# A minibinder against a Marivirga DinB family protein

The target is a DinB family protein from Marivirga.

Target sequence: MKHALFYDRYVNSVTLPINDALKNQLVEIESFLSQLDDEILKFSYADGKWSLKEVLLHCLDVERIMMVRALMISRGESTNLPGFDENAYVEKLESGDITLAQIKSDFKYLRQSNISLLAMTPAEILDKIGEMDNKEVSVASLWFIIVGHWNHHLMIINERYMNQK

Starting binder: MKRDILEATKEERAEWLAVLESYGDDMSAKQFRSVFDEFLEKFGLTPTPGKKWTHQRFYDLLAEN

A model of the two together, with the target as the first chain:
């Protein structure tokens, strides 16, 4: 697998085969979201930190973006795919009217779509190398990043948002 | 004329990688901006014109050999 050094933090957290990792995490995240209500979504554990709602919407953005990148490289896209500024995306996000029910629905459909897309992807395509944000990336790495990025934020959520002392 | 941020030495980058990592996995946008600007000030560097620096891009700069 090939990816920028920053993404080692996400890729290295994924210990299952990628198909199983995506499917198991669907169940894990649906179970987690079922424990929430709209009130805790407003919570931020410190000044300048994202609300729980913003963290979840950021995770959805990243999964969607990495899926699009994985698709484009799988289809032979050879150009440098753009990076994105996650803080700017969250700042532009007008999340006030977005509900927990909408977040649950979006995650379910997004993850199911990604599981379907990966199932239609030949194994040799996972080794294809593209470029994003001026760094080489394999298709396989993008799928691992989807799971690992969620792992990262779920850990932070559990430690900082769900522990309200 | 200040040096470009890409001309930062291996020693300067290693020092600041440790600083960046000290914020753990939950660095805010405000914290990142402060750490990035302090790097530039401390080592007399300027950002590459037209390049937007994010946490990921800065981490990769500091961590590369």
């Amino acid at each position: 697998m090939k990816h920028a050094l920053f993404y080692d933090r996400y890729v290295n957290s994924v210990t299952l085969p990628i198909n199983d990792a995506l499917k198991n995490q669907l169940v894990e995240i649906e179970s987690f979201l079922s424990q929430l209500d709209d009130e805790i979504l407003k919570f931020s554990y410190a000044d300048g930190k994202w609300s729980l709602k913003e963290v979840l919407l950021h995770c959805l953005d990243v999964e969607r973006i990495m899926m699009v990148r994985a698709l484009m490289i799988s289809r032979g896209e050879s150009t440098n795919l753009p990076g994105f500024d996650e803080n700017a995306y969250v700042e532009k996000l007008e999340s006030g009217d977005i509900t927990l029910a909408q977040i649950k629905s979006d995650f379910k459909y997004l993850r199911q779509s990604n599981i379907s897309l990966l199932a239609m992807t030949p194994a040799e395509i996972l080794d294809k190398i593209g470029e994003m944000d001026n760094k080489e990336v394999s298709v396989a790495s993008l799928w691992f990043i989807i799971v690992g990025h969620w792992n990262h934020h779920l850990m932070i959520i559990n430690e900082r948002y769900m522990n309200q002392k | 004329m200040k040096r470009d941020i890409l001309e930062a030495t291996k020693e300067e980058r290693a020092e600041w990688l440790a600083v960046l990592e000290s914020y753990g996995d939950d660095m805010s946008a405000k914290q990142f901006r402060s750490v990035f600007d302090e790097f530039l000030e401390k080592f007399g560097l300027t950002p590459t014109p037209g390049k937007k620096w994010t946490h990921q891009r800065f981490y990769d700069l500091l961590a590369e050999n």

All structures and effects described here are a model's predictions, plausible but untested by experiment.

## The binder's Asp26 loop and helix 3

Round 1 changes binder aspartate 26 to serine and aspartate 60 to glutamine. Asp26 bonds to target Tyr45, Lys49 and Arg160, and Asp60 to the backbone of target Leu5 and Phe6. The variant is predicted to lose affinity relative to the parent sequence, the best design so far. It cannot be placed reliably, perhaps because both polar anchors are disturbed.

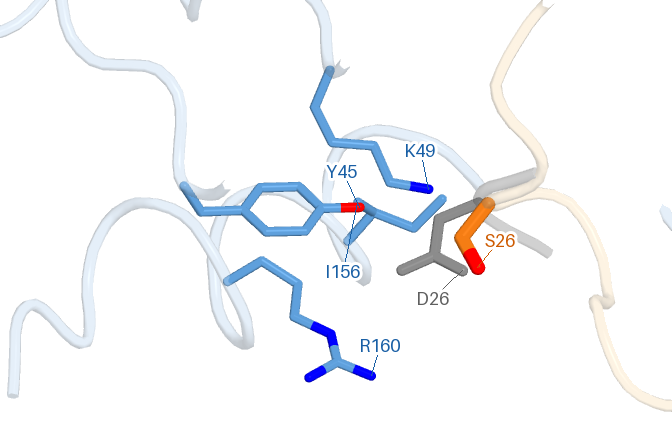
Aspartate 26 to serine, overlaid on the parent's pose near target Tyr45, Lys49 and Arg160, with the old side chain gray, the new orange and the target blue. Here and below, any dashes link polar atoms that lie close in one sampled model; the text follows the consensus of the predictions, so the two can differ.

Round 2 changes aspartate 26 to tyrosine and alanine 63, which grazes target Leu5, to leucine. The predicted outcome for binding is a decline. The pose is uncertain, but tyrosine, like serine, lacks the charge that pairs with target Arg160.

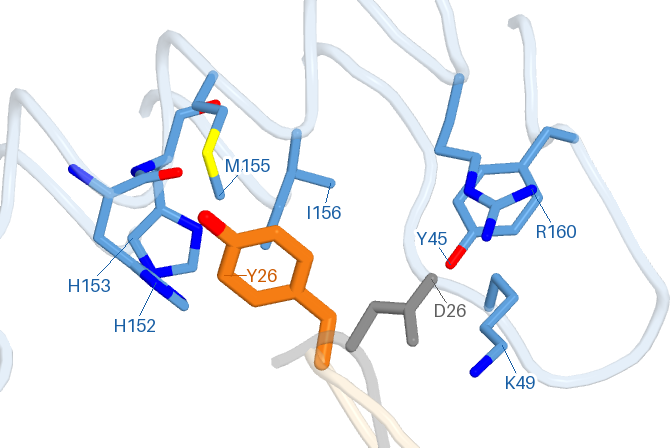
Aspartate 26 to tyrosine, overlaid on the parent's pose near target Tyr45, Lys49 and Arg160.

Round 3 changes aspartate 60 to proline and glutamate 64, at the fringe of target Leu5 and Lys135, to asparagine. This binder is expected to grip the target worse. No dependable pose emerges. Proline cannot reproduce Asp60's hydrogen bonds and may bend helix 3.

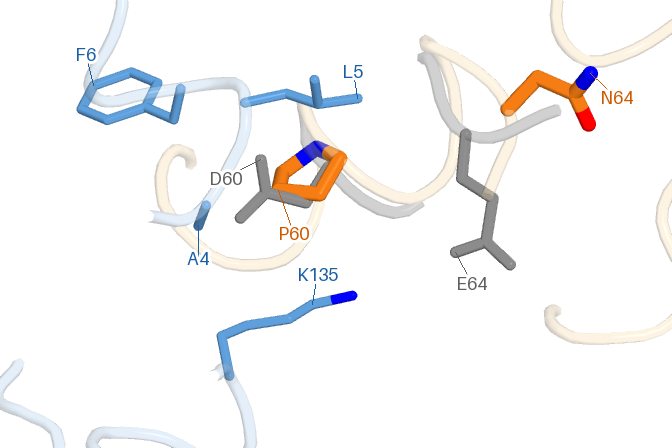
Aspartate 60 to proline and glutamate 64 to asparagine, overlaid on the parent's pose near target Leu5, Phe6 and Lys135.

## Helices 2 and 3

Round 4 changes glutamine 31 to leucine and glutamine 56 to glutamate. Gln31, in helix 2, hydrogen-bonds to target Lys49, while Gln56, in helix 3, rests on target Phe6. The modelled hold on the target is much stronger, and both substitutions enter the parent sequence.

Leu31 lies against target Gly48 and Lys49. Glu56 keeps Phe6 and adds packing and a hydrogen bond with target Tyr7. These gains apparently outweigh its closeness to the like-charged target Asp133, though their separate shares are unknown.

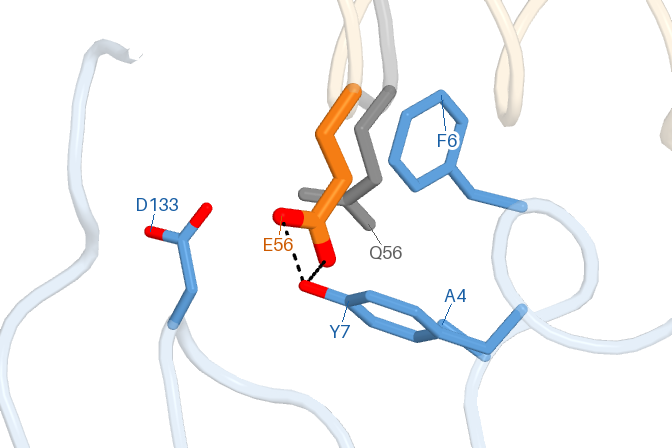
Glutamine 56 to glutamate, with target Phe6, Tyr7 and Asp133.

Round 5 changes tryptophan 16 to glycine and alanine 29 to tyrosine. Trp16, in helix 1, has no lasting target contact, and Ala29 touches target Asn87 and Glu91. With these in place, predicted binding rises, and both are carried forward.

Tyr29 additionally covers target Ala88, and binder Phe32 reaches Asn87, although binder Lys52 and Glu64 lose salt bridges. Broader coverage of this target helix may explain the gain. Gly16 stays clear of the target, and its contribution is unresolved.

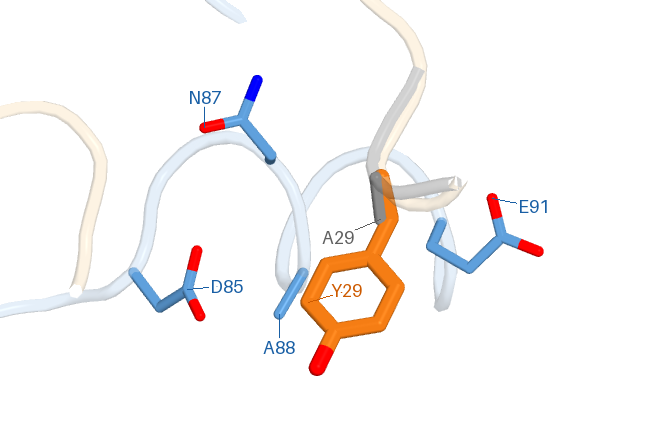
Alanine 29 to tyrosine, with target Asn87, Ala88 and Glu91.

Round 6 changes tyrosine 29 to tryptophan and leucine 31 to tyrosine, at the contacts with target Asn87, Ala88 and Glu91 and with Gly48 and Lys49, respectively. The variant loses much of its predicted affinity. Tyr31 keeps leucine's partners, but Trp29 misses Ala88 and binder Phe32 leaves Asn87. The larger rings may seat helix 2 less well.

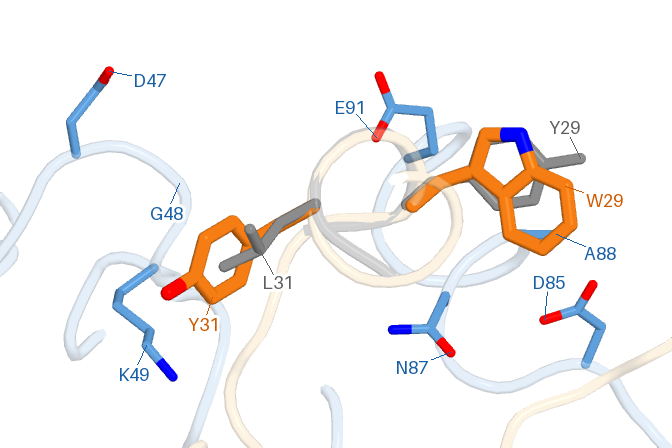
Tyrosine 29 to tryptophan and leucine 31 to tyrosine, with target Gly48, Lys49, Asn87, Ala88 and Glu91.

Round 7 changes tyrosine 59 to alanine and aspartate 60 to asparagine. Tyr59 covers target Leu5 and Phe6, whose backbone Asp60 binds. The computed result is a decline in binding. Ala59 reaches only Phe6, Asn60 makes only glancing contacts, and binder His55 and Glu56 slip off Phe6. Removing the ring plausibly loosens this hydrophobic patch.

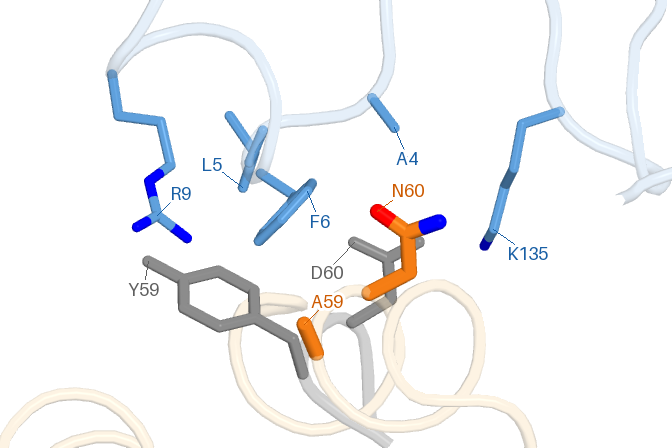
Tyrosine 59 to alanine and aspartate 60 to asparagine, with target Leu5 and Phe6.

Round 8 changes tyrosine 29 to serine and arginine 57, which forms a salt bridge with target Asp133, to glutamine. The binder is predicted to grip far worse. Ser29 hydrogen-bonds to target Glu91 but, like alanine and tryptophan, misses Ala88. Gln57 retains only a hydrogen bond to Asp133. Lost packing and lost charge could both contribute.

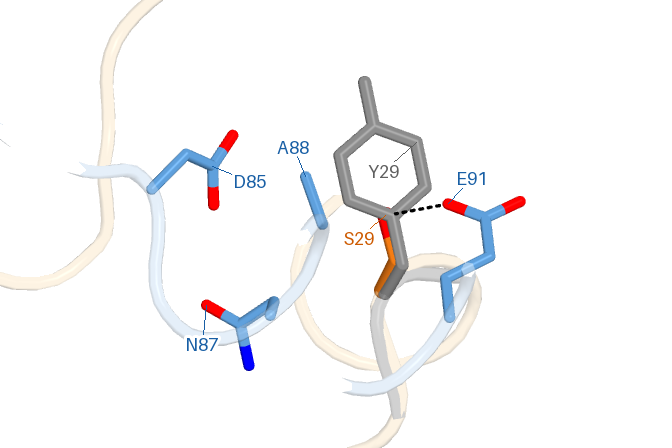
Tyrosine 29 to serine, with target Asn87, Ala88 and Glu91.

## Around target His152, Phe6 and Asp133

Round 9 changes aspartate 25 to threonine and aspartate 60 to asparagine. In the parent sequence, loop residue Asp25 bonds to target Arg9, Tyr10 and His152, and Asp60 still binds the backbone of Leu5 and Phe6. The variant's predicted hold is stronger, and both substitutions are kept.

Thr25 retains packing and a hydrogen bond with His152, while Asn60 bonds to the Phe6 backbone. The contacts thin out and so do not explain the gain, although neutral side chains may be easier to bury. Asn60's presence here points to Ala59 as the likelier liability in round 7.

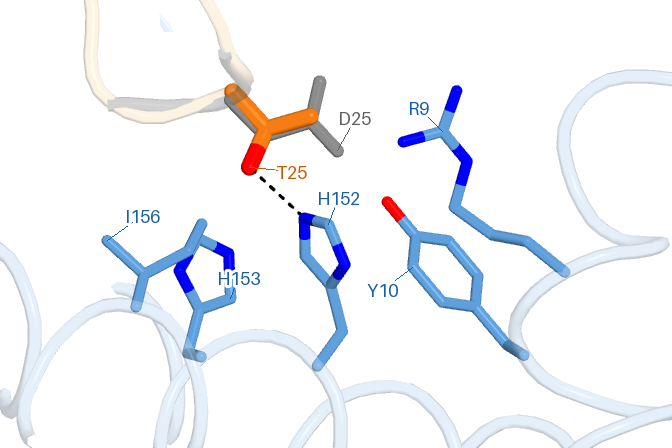
Aspartate 25 to threonine, with target Arg9, Tyr10 and His152.

Round 10 changes threonine 25 to tryptophan and tyrosine 59 to histidine, at the contacts with target His152 and with Leu5 and Phe6, respectively. Modelled binding falls. Trp25 abandons His152 for Phe6, and His59, like alanine, misses Leu5. Tryptophan may be too bulky for threonine's site, and histidine too small to replace tyrosine.

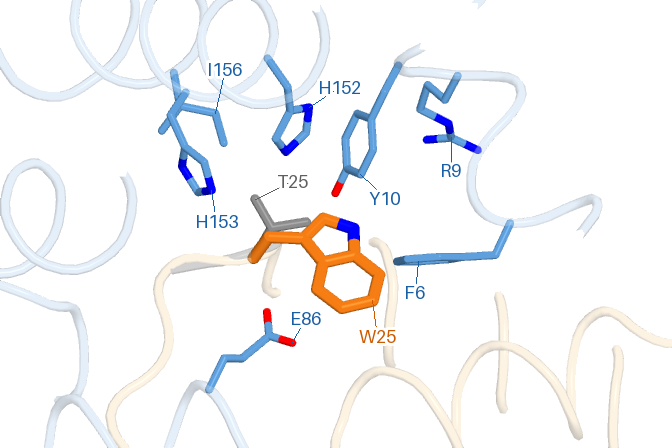
Threonine 25 to tryptophan, with target Phe6, Arg9 and His152.

Round 11 changes arginine 57, the partner of target Asp133, to histidine and glutamate 64, which brushes target Leu5, to tryptophan. The variant is expected to lose a great deal of affinity. His57 hydrogen-bonds to Asp133 without a salt bridge, and Trp64 remains peripheral. Binder Phe32, His55 and Ala63 also lose contacts, suggesting a wider shift.

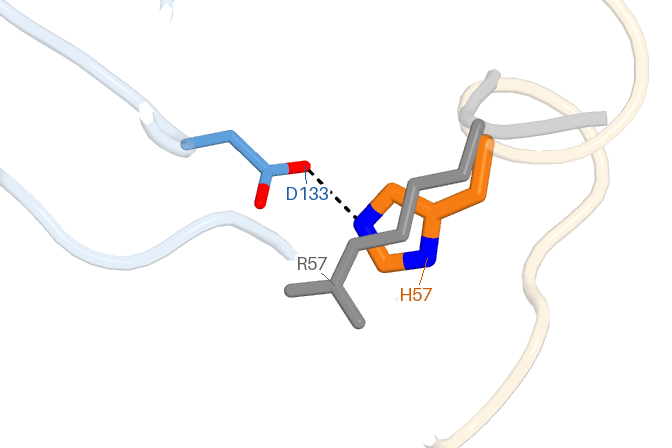
Arginine 57 to histidine, with target Asp133.

## The binder's loops and adjoining helices

Round 12 changes methionine 27 to tyrosine and glutamate 64 to aspartate. Met27 hydrogen-bonds through its backbone to target Trp50 and Asn87, whereas Glu64 only skims Leu5. The predicted outcome is a steep decline. The model finds no trustworthy placement, possibly because a rigid ring distorts the loop that presents those backbone groups.

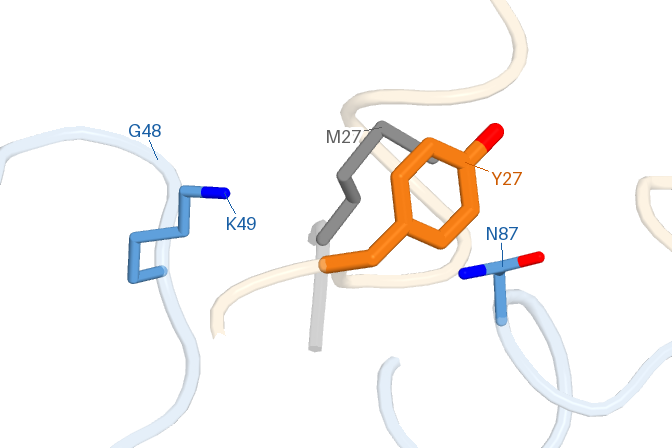
Methionine 27 to tyrosine, overlaid on the parent's pose near target Gly48, Lys49 and Asn87.

Round 13 changes arginine 57, beside target Asp133, to lysine and glutamate 64, near target Leu5, to arginine. The computed grip is far worse. Lys57 preserves the salt bridge and Arg64 stays marginal, while binder His55 leaves Phe6. Charge at 57 therefore does not suffice in this variant. Arginine's shape may matter there, or the charge reversal at 64 may be costly.

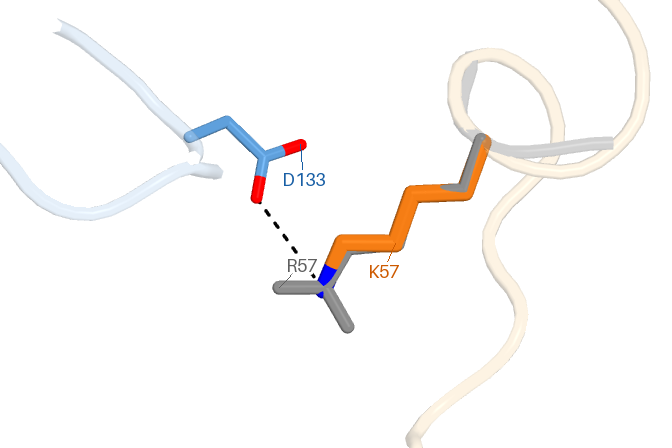
Arginine 57 to lysine, with target Asp133.

Round 14 changes leucine 31 to tyrosine and alanine 63 to leucine. These now touch target Gly48 and Leu5, respectively. The variant's predicted hold is much weaker. Both contacts survive, and Tyr31 adds Lys49, but binder Tyr59 shifts from Leu5 toward target Arg9, and Phe32 and His55 lose their partners. The extra bulk may displace neighboring contacts.

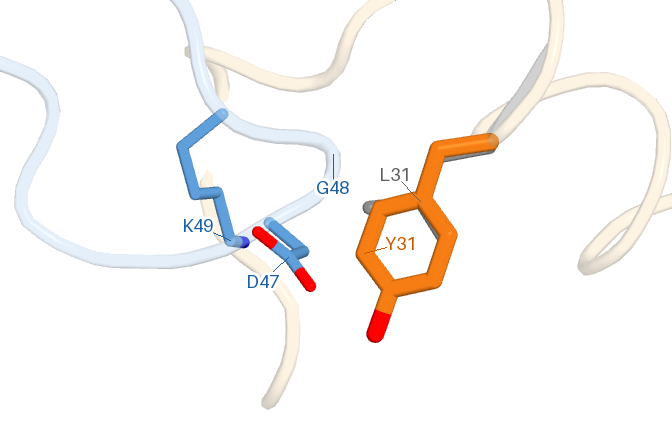
Leucine 31 to tyrosine, with target Asp47, Gly48 and Lys49.

Round 15 changes glutamate 56 to aspartate and glutamate 64 to arginine. Glu56 engages target Phe6 and Tyr7, and Glu64 grazes Leu5. Predicted binding falls sharply. The shorter Asp56 loses Tyr7 yet stays near target Asp133, probably keeping the repulsion without the compensation. Arg64 remains peripheral but, as in round 13, may share the blame.

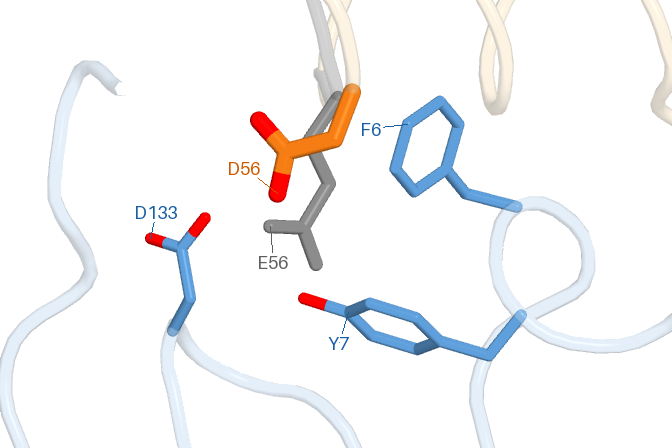
Glutamate 56 to aspartate, with target Phe6, Tyr7 and Asp133.

Round 16 changes aspartate 26 to tyrosine and asparagine 60 to isoleucine. Asp26 now forms a salt bridge with target Lys49 and hydrogen bonds with Tyr45, Trp50 and Tyr161, while Asn60 binds the Phe6 backbone. The variant is predicted to suffer a large loss of affinity. Its pose is unreliable, but tyrosine cannot supply the salt bridge, nor isoleucine a side-chain hydrogen bond.

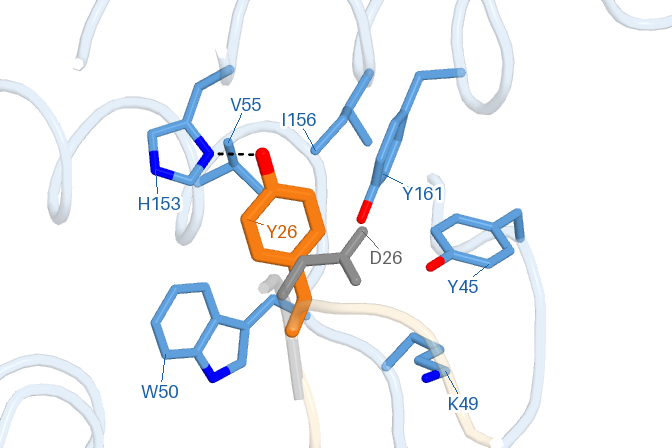
Aspartate 26 to tyrosine, overlaid on the parent's pose near target Tyr45, Lys49, Trp50 and Tyr161.

## What the target wants

The best design comes from round 9 and differs from the start at Gly16, Thr25, Tyr29, Leu31, Glu56 and Asn60. Its interface is confidently modelled, and its predicted binding is far better than the starting binder's.

Final binder: MKRDILEATKEERAEGLAVLESYGTDMSYKLFRSVFDEFLEKFGLTPTPGKKWTHERFYNLLAEN

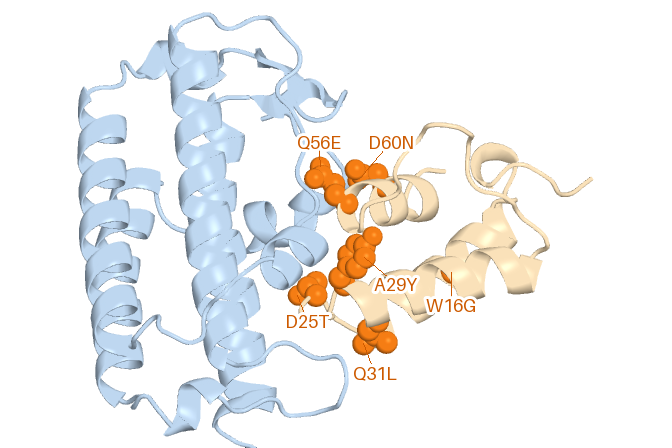
The final complex, with the target pale blue, the binder pale orange and side chains that differ from the start as orange spheres.

Because substitutions come in pairs, preferences at single positions are inferences. In the binder's first loop, the predictions favor a small polar residue at 25 against target His152, aspartate at 26 among target Tyr45, Lys49 and Tyr161, and a backbone able to bond with target Gly48 and Trp50. In helix 2, they favor tyrosine at 29 across target Asn87, Ala88 and Glu91, supported by binder Phe32, and leucine at 31 against target Gly48.

In helix 3, they favor glutamate at 56, long enough to reach target Tyr7, and arginine at 57 facing target Asp133. Binder His55 and Tyr59 together cover the target's Leu5 and Phe6 patch, with a compact hydrogen-bonding residue at 60 for the Phe6 backbone.

The predictions discourage bulky rings at 25, 26, 27 and 31, smaller side chains at 56 and 59, proline or isoleucine at 60, and added bulk at 63. Replacing Glu64 never accompanies a predicted gain, despite its slight contact with the target.